# Designing a minibinder against a predicted DNA-binding protein

Target sequence: MNIEEIRDFCLSLQGTTESFPFDETTLVFKVMGKMYCLMNLEGEPGVSLKNTPDKVLEMREQYDCVIEAYHMNKVHWNTVMIDHPLPDAKLREWITDSYELVVSGLTRKLREELKNIKI

Starting binder sequence: HMSKEEIVKELRKIHNALKGVVIEAEEDLEEKGKLTKEIEKEIDKVVKALAEFRRIIEEYNAS

The two are predicted to dock like this:
């Protein structure tokens, strides 16, 4: 998947917003104010995604394109190098996993608010 | 005695490191149930300052 396809997929997930909170080259996707995906637009192409500690380690062992996240909590974050071969369906799965993990950590009030966001 | 190119590279590294530490600190406080509204406001100020710092670095690089 390329940068535009990843952006479009993230924005298709309910309640997703995009912004540049840290600089003009790191595109950040949030749900209910919580980050679930960071994408580098310049330099080494990569997407940083959240998962459980066990899954994070499993992904690094099984996929050459998965490395320790730069400048993030390495226990819960991986960086996926998008200039390496990976099936599109797998990247969509991992983006969805990150989104769902973050949504699962929201308060009940915020989860209710998320369900009411107009598509 | 650093060149302009070397100074820019080092400043970008510092910005990236600060970004990472701020994100990690916020997540740690949230996981421990200690991320109050007051702390969120202070973290937001730091994040905005990081964005301004990066803008200044890039202006220097382009000058």
């Amino acid at each position: 998947m390329n940068i535009e396809e990843i952006r479009d997929f993230c924005l298709s997930l309910q309640g997703t917003t995009e912004s540049f909170p840290f600089d003009e080259t790191t595109l950040v996707f949030k749900v209910m104010g919580k980050m679930y995906c960071l994408m580098n637009l310049e330099g080494e192409p990569g997407v940083s995604l959240k998962n459980t500690p066990d899954k994070v380690l499993e992904m690094r062992e099984q996929y050459d394109c998965v490395i320790e996240a730069y400048h993030m909590n390495k226990v819960h974050w991986n960086t996926v190098m998008i200039d390496h071969p990976l099936p599109d369906a797998k990247l969509r799965e991992w983006i969805t996993d990150s989104y769902e993990l973050v949504v699962s950590g929201l308060t009940r009030k915020l989860r209710e608010e998320l369900k009411n966001i107009k598509i | 005695h650093m060149s302009k190119e070397e100074i820019v590279k080092e400043l970008r590294k510092i910005h990236n490191a600060l970004k990472g530490v701020v994100i990690e600190a916020e997540e740690d406080l949230e996981e421990k149930g200690k991320l109050t509204k007051e702390i969120e406001k202070e973290i937001d100020k730091v994040v905005k300052a990081l964005a301004e710092f990066r803008r200044i670095i890039e202006e220097y690089n382009a000058s």

All structures and outcomes here are computer predictions, not measurements, and real binding may differ.

## 1. Glu27Leu

Problem: Glu27, on binder helix 1, packs against and hydrogen-bonds to target Trp77. What does leucine do here?

Solution: The modelled interaction gets weaker, so the starting design remains the template, the best design so far. No reliable pose emerges; losing the hydrogen bond may contribute.

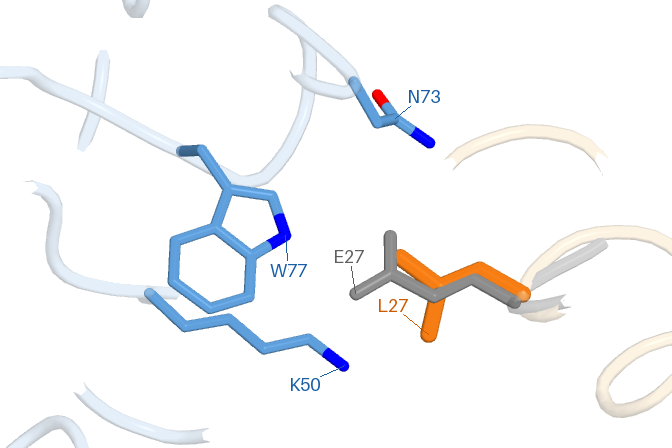
Glu27Leu overlaid on the template's pose near target Lys50, Asn73 and Trp77, with the old side chain gray, the new orange and target residues blue. In every panel, a dashed line is a polar contact in that particular model; the discussion ignores those that don't recur across predictions.

## 2. Glu24Arg+Glu27Leu+Glu30Gln

Problem: Along helix 1, Glu24 touches target Asn73, Glu27 meets target Trp77, and Glu30 salt-bridges target Lys34. What if all three change?

Solution: The result is a weaker modelled interaction, and the template stays. The binder's placement is too uncertain for contacts to explain why.

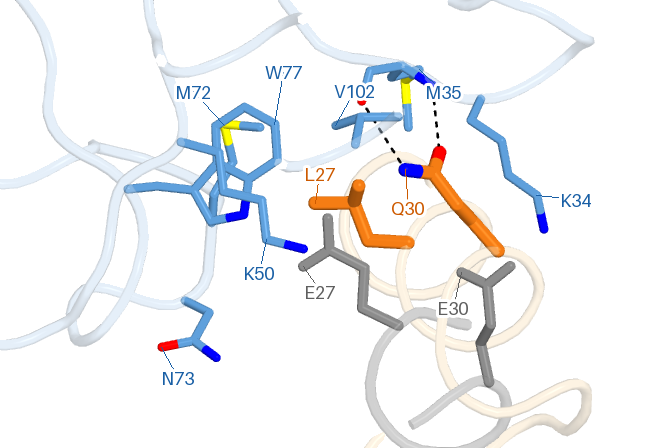
Glu27Leu and Glu30Gln with target Lys34, Met35, Met72 and Trp77.

## 3. Lys19Met

Problem: Lys19, on helix 1, lies against target Phe22. How does uncharged methionine compare?

Solution: It makes the modelled interaction much weaker and is dropped. No dependable pose appears, suggesting that lysine's charged tip helps position this template.

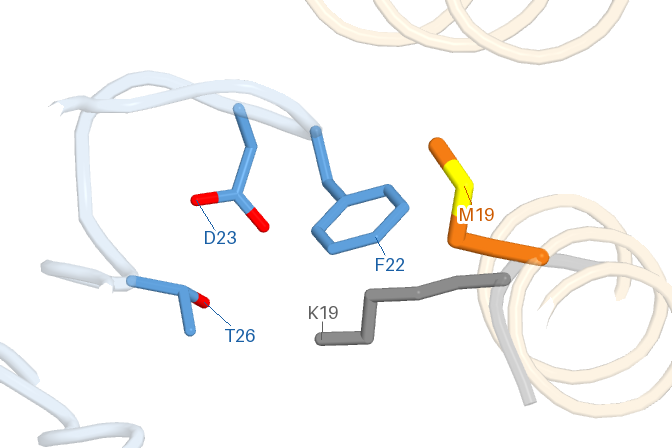
Lys19Met overlaid on the template's pose near target Phe22, Asp23 and Thr26.

## 4. Val21Ala+Glu27Leu+Glu30Gln

Problem: Val21, on helix 1, has no steady target contact, while Glu27 and Glu30 meet target Trp77 and Lys34. How does this combination fare?

Solution: The modelled interaction gets stronger, and this variant becomes the template. Leu27 nestles against target Met35, Met72 and Trp77, a nonpolar patch that probably suits leucine. Gln30 still touches target Lys34 and hydrogen-bonds to the backbone of target Met35. Ala21 makes no steady contact, yet both earlier Leu27 variants fare worse, so the credit belongs to the combination.

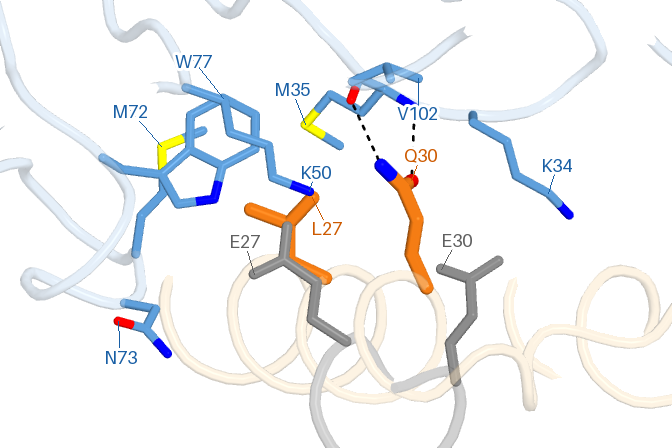
Glu27Leu and Glu30Gln with target Lys34, Met35, Met72 and Trp77.

## 5. Lys19Met

Problem: Binder Lys19 now touches target Phe22, salt-bridges target Asp23 and hydrogen-bonds to target Thr26. What does methionine do in this setting?

Solution: The modelled interaction weakens sharply, so lysine stays. Met19 keeps the packing but neither polar contact, and binder His15 lets go of target Phe22 and Asp23. These losses probably outweigh new packing by binder Glu26 and Gln30.

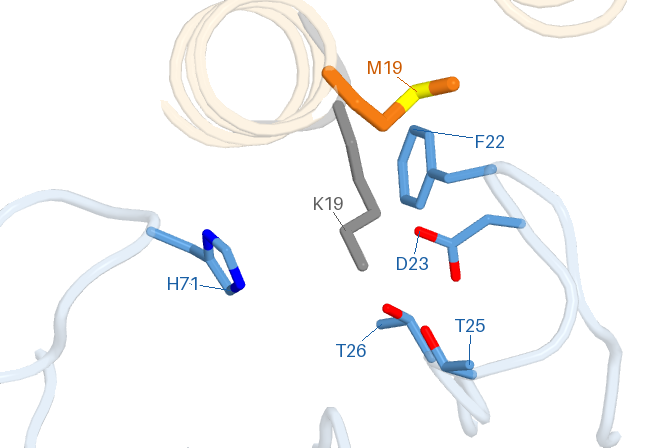
Lys19Met with target Phe22, Asp23 and Thr26.

## 6. Ile23Tyr+Leu27Ile+Glu31Pro

Problem: On helix 1, Ile23 touches target Phe22, Leu38, His71 and Met72, Leu27 covers the nonpolar patch, and Glu31 salt-bridges target Lys50. What follows from replacing them?

Solution: A far weaker modelled interaction leaves the template unchanged. The pose is uncertain; tyrosine may crowd its site, and proline may distort the helix.

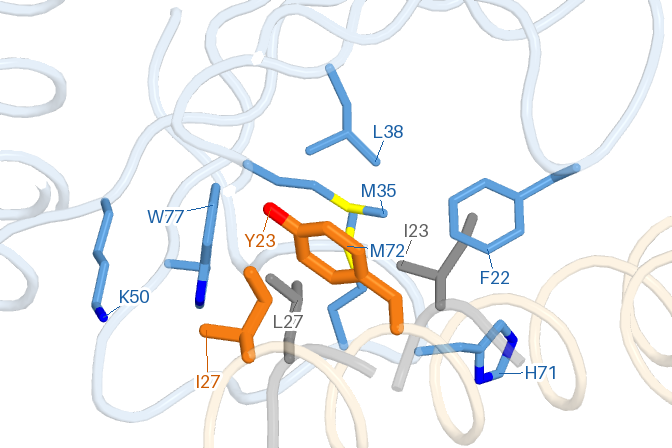
Ile23Tyr and Leu27Ile with target Phe22, Met35, Met72 and Trp77.

## 7. Val47Ser

Problem: Val47, on helix 2, rests against target Pro21 and Phe22. What happens with a smaller, polar serine?

Solution: The modelled interaction gets much stronger, and Ser47 joins the template. It touches the same residues, so the contacts do not explain the gain. Perhaps a smaller side chain fits more comfortably against these rings.

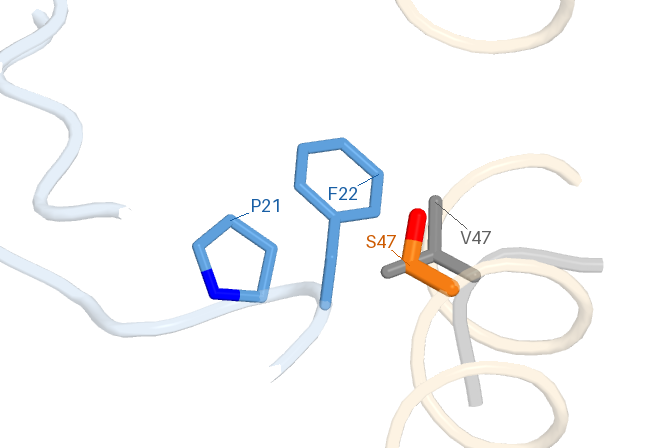
Val47Ser with target Pro21 and Phe22.

## 8. Leu35Ala+Lys48Gly+Leu50Phe

Problem: The backbone of binder loop residue Leu35 hydrogen-bonds to target Lys34. On helix 2, Lys48 and Leu50 graze target Pro21 and Phe22, respectively. What do these substitutions do?

Solution: They greatly weaken the modelled interaction and are discarded. Their contacts persist, leaving the cause unclear, though flexible glycine may destabilize helix 2.

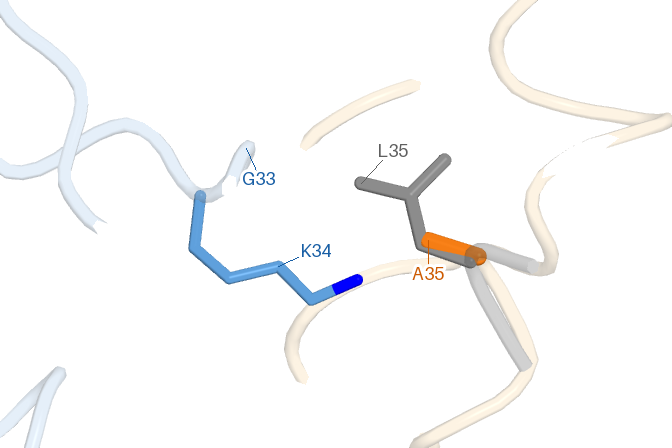
Leu35Ala with target Gly33 and Lys34.

## 9. Leu27Glu+Gln30Glu+Ser47Val

Problem: Binder Leu27 covers the nonpolar patch, Gln30 bonds to target Met35, and Ser47 touches target Pro21 and Phe22. What if the original residues return?

Solution: The modelled interaction becomes much weaker, and the template stands. Glu27 and Glu30 salt-bridge target Lys50 and Lys34, but position 27 leaves both target methionines, and binder Val22 and Ile23 lose packing. The charge pairs apparently cannot make up for a poorer fit.

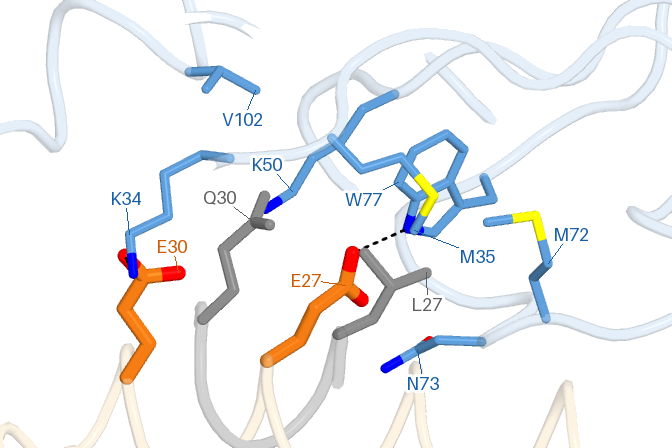
Leu27Glu and Gln30Glu with target Lys34, Met35, Lys50 and Trp77.

## 10. Lys19Leu

Problem: Binder Lys19 contacts target Phe22, Asp23 and Thr26. How does branched, nonpolar leucine compare?

Solution: With leucine the modelled interaction is far weaker, so Lys19 remains. Leu19 reaches only target Phe22, while binder His15 and Leu35 lose their hydrogen bonds. Probably too little packing replaces the polar contacts.

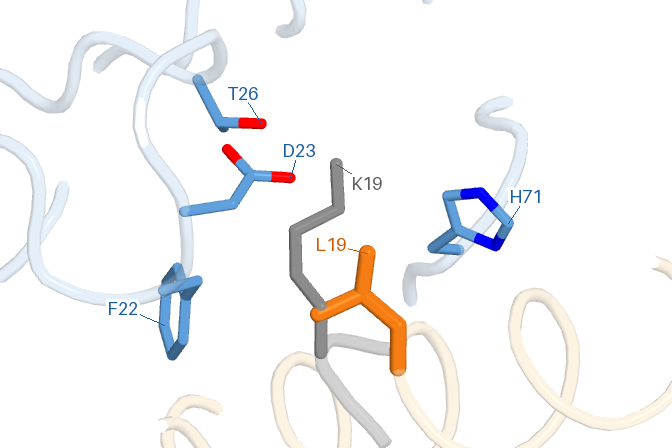
Lys19Leu with target Phe22, Asp23, Thr26 and His71.

## 11. Gln30Phe+Glu40Tyr+Ala51Glu

Problem: Binder Gln30 bonds to target Met35; on helix 2, Glu40 salt-bridges target Lys34 and Ala51 touches target Phe22. What do two aromatics and an acid bring?

Solution: They bring a much weaker modelled interaction and are not kept. No pose is trustworthy, but removing polar partners around target Lys34 is a plausible cost.

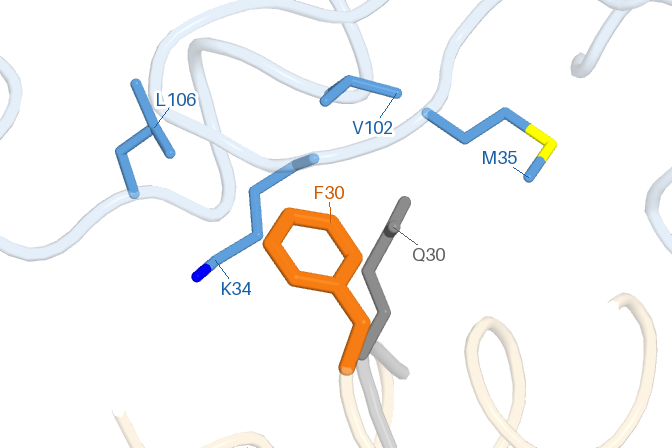
Gln30Phe overlaid on the template's pose near target Lys34, Met35 and Val102.

## 12. Lys19Arg+Val22Leu+Glu31Asp

Problem: On helix 1, Lys19 contacts target Phe22, Asp23 and Thr26, Val22 touches target Phe22, and Glu31 pairs with target Lys50. How do conservative substitutions fare?

Solution: The modelled interaction weakens, and the template is retained. Each new residue keeps the same partners, so the contacts offer no explanation.

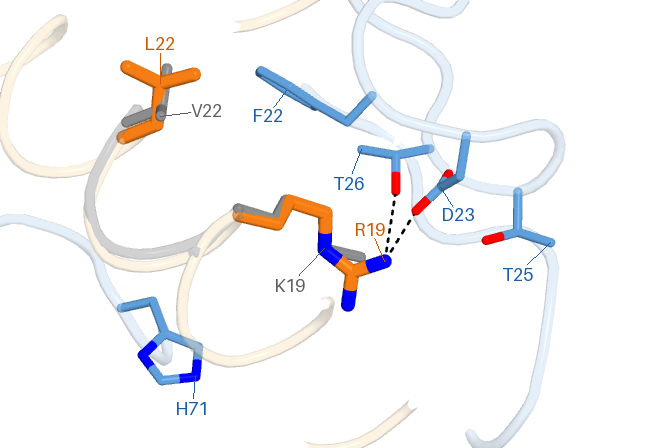
Lys19Arg and Val22Leu with target Phe22, Asp23 and Thr26.

## 13. Lys19His+Glu26Tyr+Ser47Trp

Problem: Binder Lys19 and Ser47 both touch target Phe22, and Glu26, on helix 1, salt-bridges target Lys30. What happens with rings at all three positions?

Solution: The modelled interaction gets far weaker, and the variant is set aside. It has no reliable placement; tryptophan may be too large where serine outperforms valine.

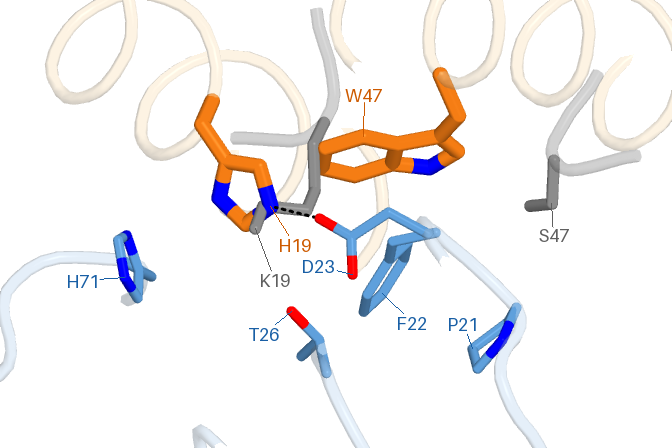
Lys19His and Ser47Trp with target Pro21, Phe22 and Asp23.

## 14. His15Leu+Gly20Tyr+Ala51Tyr

Problem: On helix 1, His15 hydrogen-bonds to the backbone of target Phe22, and Gly20 brushes target His71. Binder Ala51 touches target Phe22. What is the effect of this trio?

Solution: The modelled interaction is weaker, so the template holds. Tyr20 packs against target His71, and Tyr51 against target Phe20, Phe22 and Asp23, but Leu15 has no steady contact. The added packing may not repay the lost hydrogen bond.

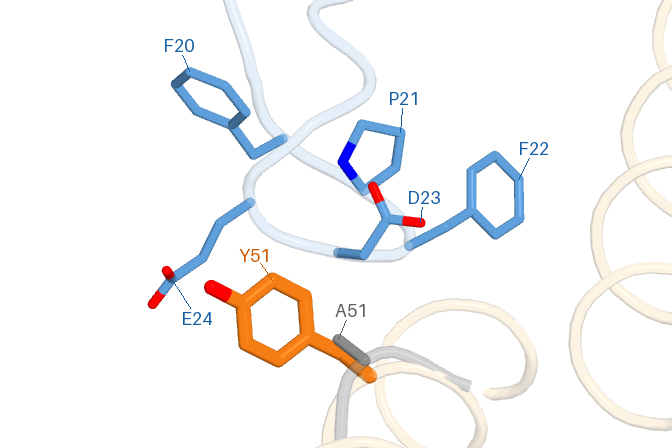
Ala51Tyr with target Phe20, Phe22 and Asp23.

## 15. Gly20Thr+Gln30Trp+Glu40Asn

Problem: Binder Gly20 skims target His71, Gln30 meets target Lys34 and Met35, and Glu40 pairs with target Lys34. How does this variant compare?

Solution: Its modelled interaction is much weaker, and it is dropped. The pose is unresolved, but bulky tryptophan may be unable to reproduce glutamine's bond to the target backbone.

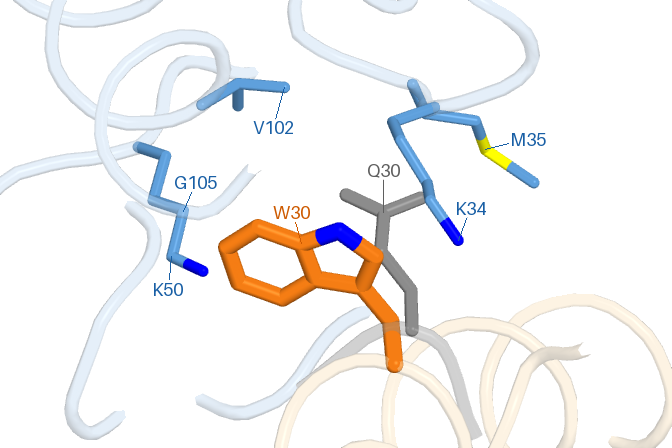
Gln30Trp with target Lys34, Met35 and Lys50.

## 16. Glu31Gly

Problem: Binder Glu31 salt-bridges target Lys50. What does removing its side chain do?

Solution: The modelled interaction stays about the same, and the template keeps Glu31. Gly31 makes no steady contact, suggesting that this salt bridge contributes little.

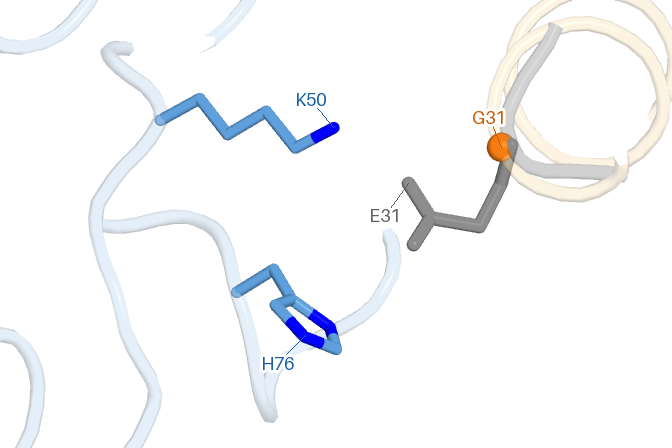
Glu31Gly with target Lys50 and His76.

## 17. Lys19Met+Glu24Arg+Ile39Ala

Problem: Binder Lys19 contacts target Phe22, Asp23 and Thr26, Glu24 grazes target His71, and Ile39, on helix 2, has no steady target contact. What happens when they change together?

Solution: The modelled interaction strengthens, and all three enter the template. Met19 packs against target Phe22, Thr26 and His71, Arg24 hydrogen-bonds to the backbone of target His71, and Ala39 makes no steady contact. Methionine reaches more of the target than in variant 5, which, with arginine's bond, may offset the lost polar contacts. No substitution can be credited alone.

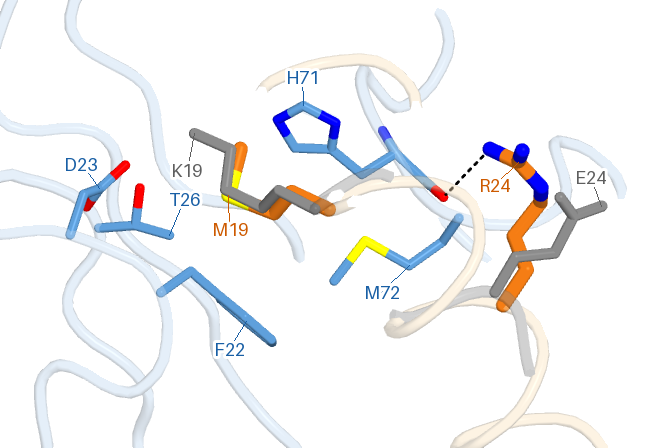
Lys19Met and Glu24Arg with target Phe22, Thr26 and His71.

## 18. His15Leu+Met19Lys+Ser47Val

Problem: Binder His15 bonds to the backbone of target Phe22, a residue that Met19 and Ser47 also touch. What comes of replacing them?

Solution: The modelled interaction weakens greatly, leaving the template in place. No convincing pose forms. Losing histidine's bond and restoring valine probably both hurt, in line with variants 14 and 7.

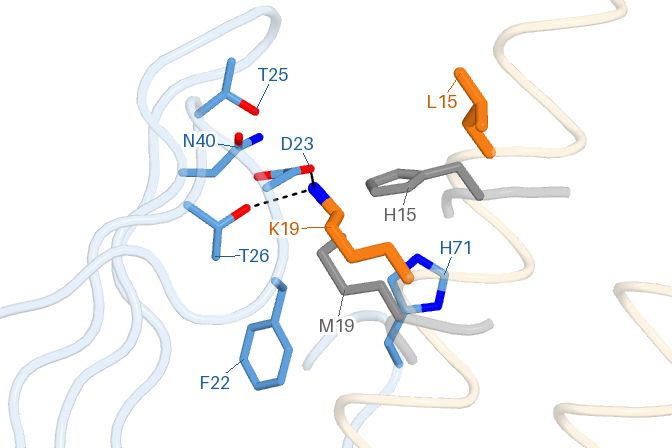
Met19Lys and His15Leu with target Phe22, Asp23 and Thr26.

## 19. Met19His+Gln30Tyr+Leu35Val

Problem: Binder Met19 touches target Phe22, Thr26 and His71, Gln30 bonds to target Met35, and Leu35 now brushes target Gly33 and Lys34. How does this set fare?

Solution: A much weaker modelled interaction results, so nothing carries forward. Placement is uncertain, though an aromatic ring at position 30 may again fit poorly.

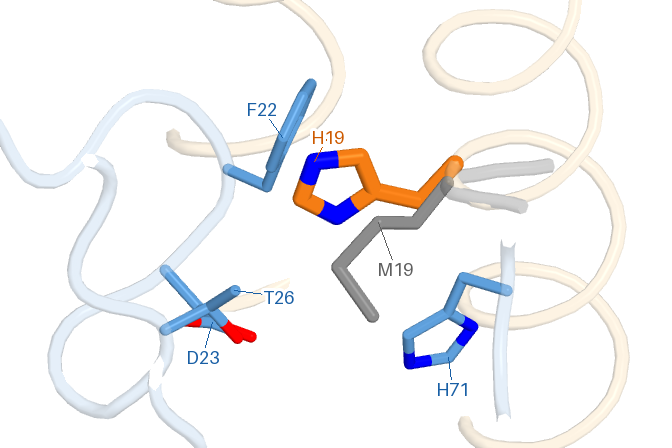
Met19His overlaid on the template's pose near target Phe22, Thr26 and His71.

## What the predictions favor

Variant 17 is the best design, with a much stronger modelled interaction than the start and a confidently predicted interface. It carries Lys19Met+Val21Ala+Glu24Arg+Glu27Leu+Glu30Gln+Ile39Ala+Val47Ser.

Final binder sequence: HMSKEEIVKELRKIHNALMGAVIRAELDLQEKGKLTKEAEKEIDKVSKALAEFRRIIEEYNAS

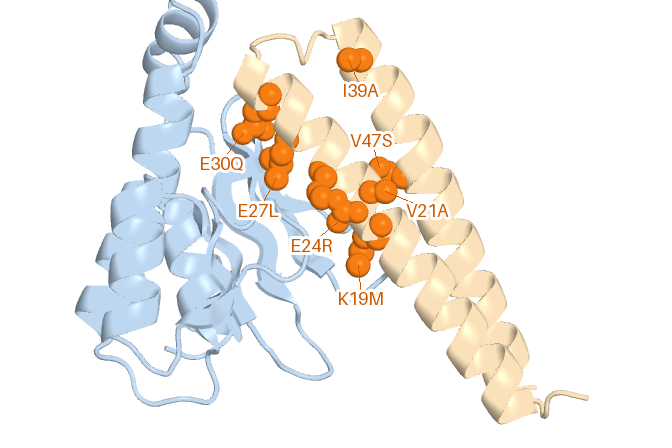
The final complex, with the target pale blue, the binder pale orange and side chains that differ from the start as orange spheres.

The predictions favor a nonpolar face on helix 1. Binder Met19, Val22 and Ile23 gather around target Phe22, while Leu27 covers target Met35, Met72 and Trp77. Helix 2 approaches target Phe22 with small side chains, Ser47 and Ala51; serine is the only substitution that strengthens the modelled interaction when made alone.

Around this core, they favor hydrogen bonds to the target backbone, from binder His15, Arg24 and Gln30 to target Phe22, His71 and Met35, respectively. Context matters: Met19 and Leu27 are favored only alongside certain other substitutions, and position 19 otherwise does better with lysine's polar contacts.

The predictions argue against valine at binder position 47 and leucine at 19. More tentatively, since these come in combinations, they disfavor aromatics at 23, 30 and 47, losing His15, proline at 31 and glycine at 48.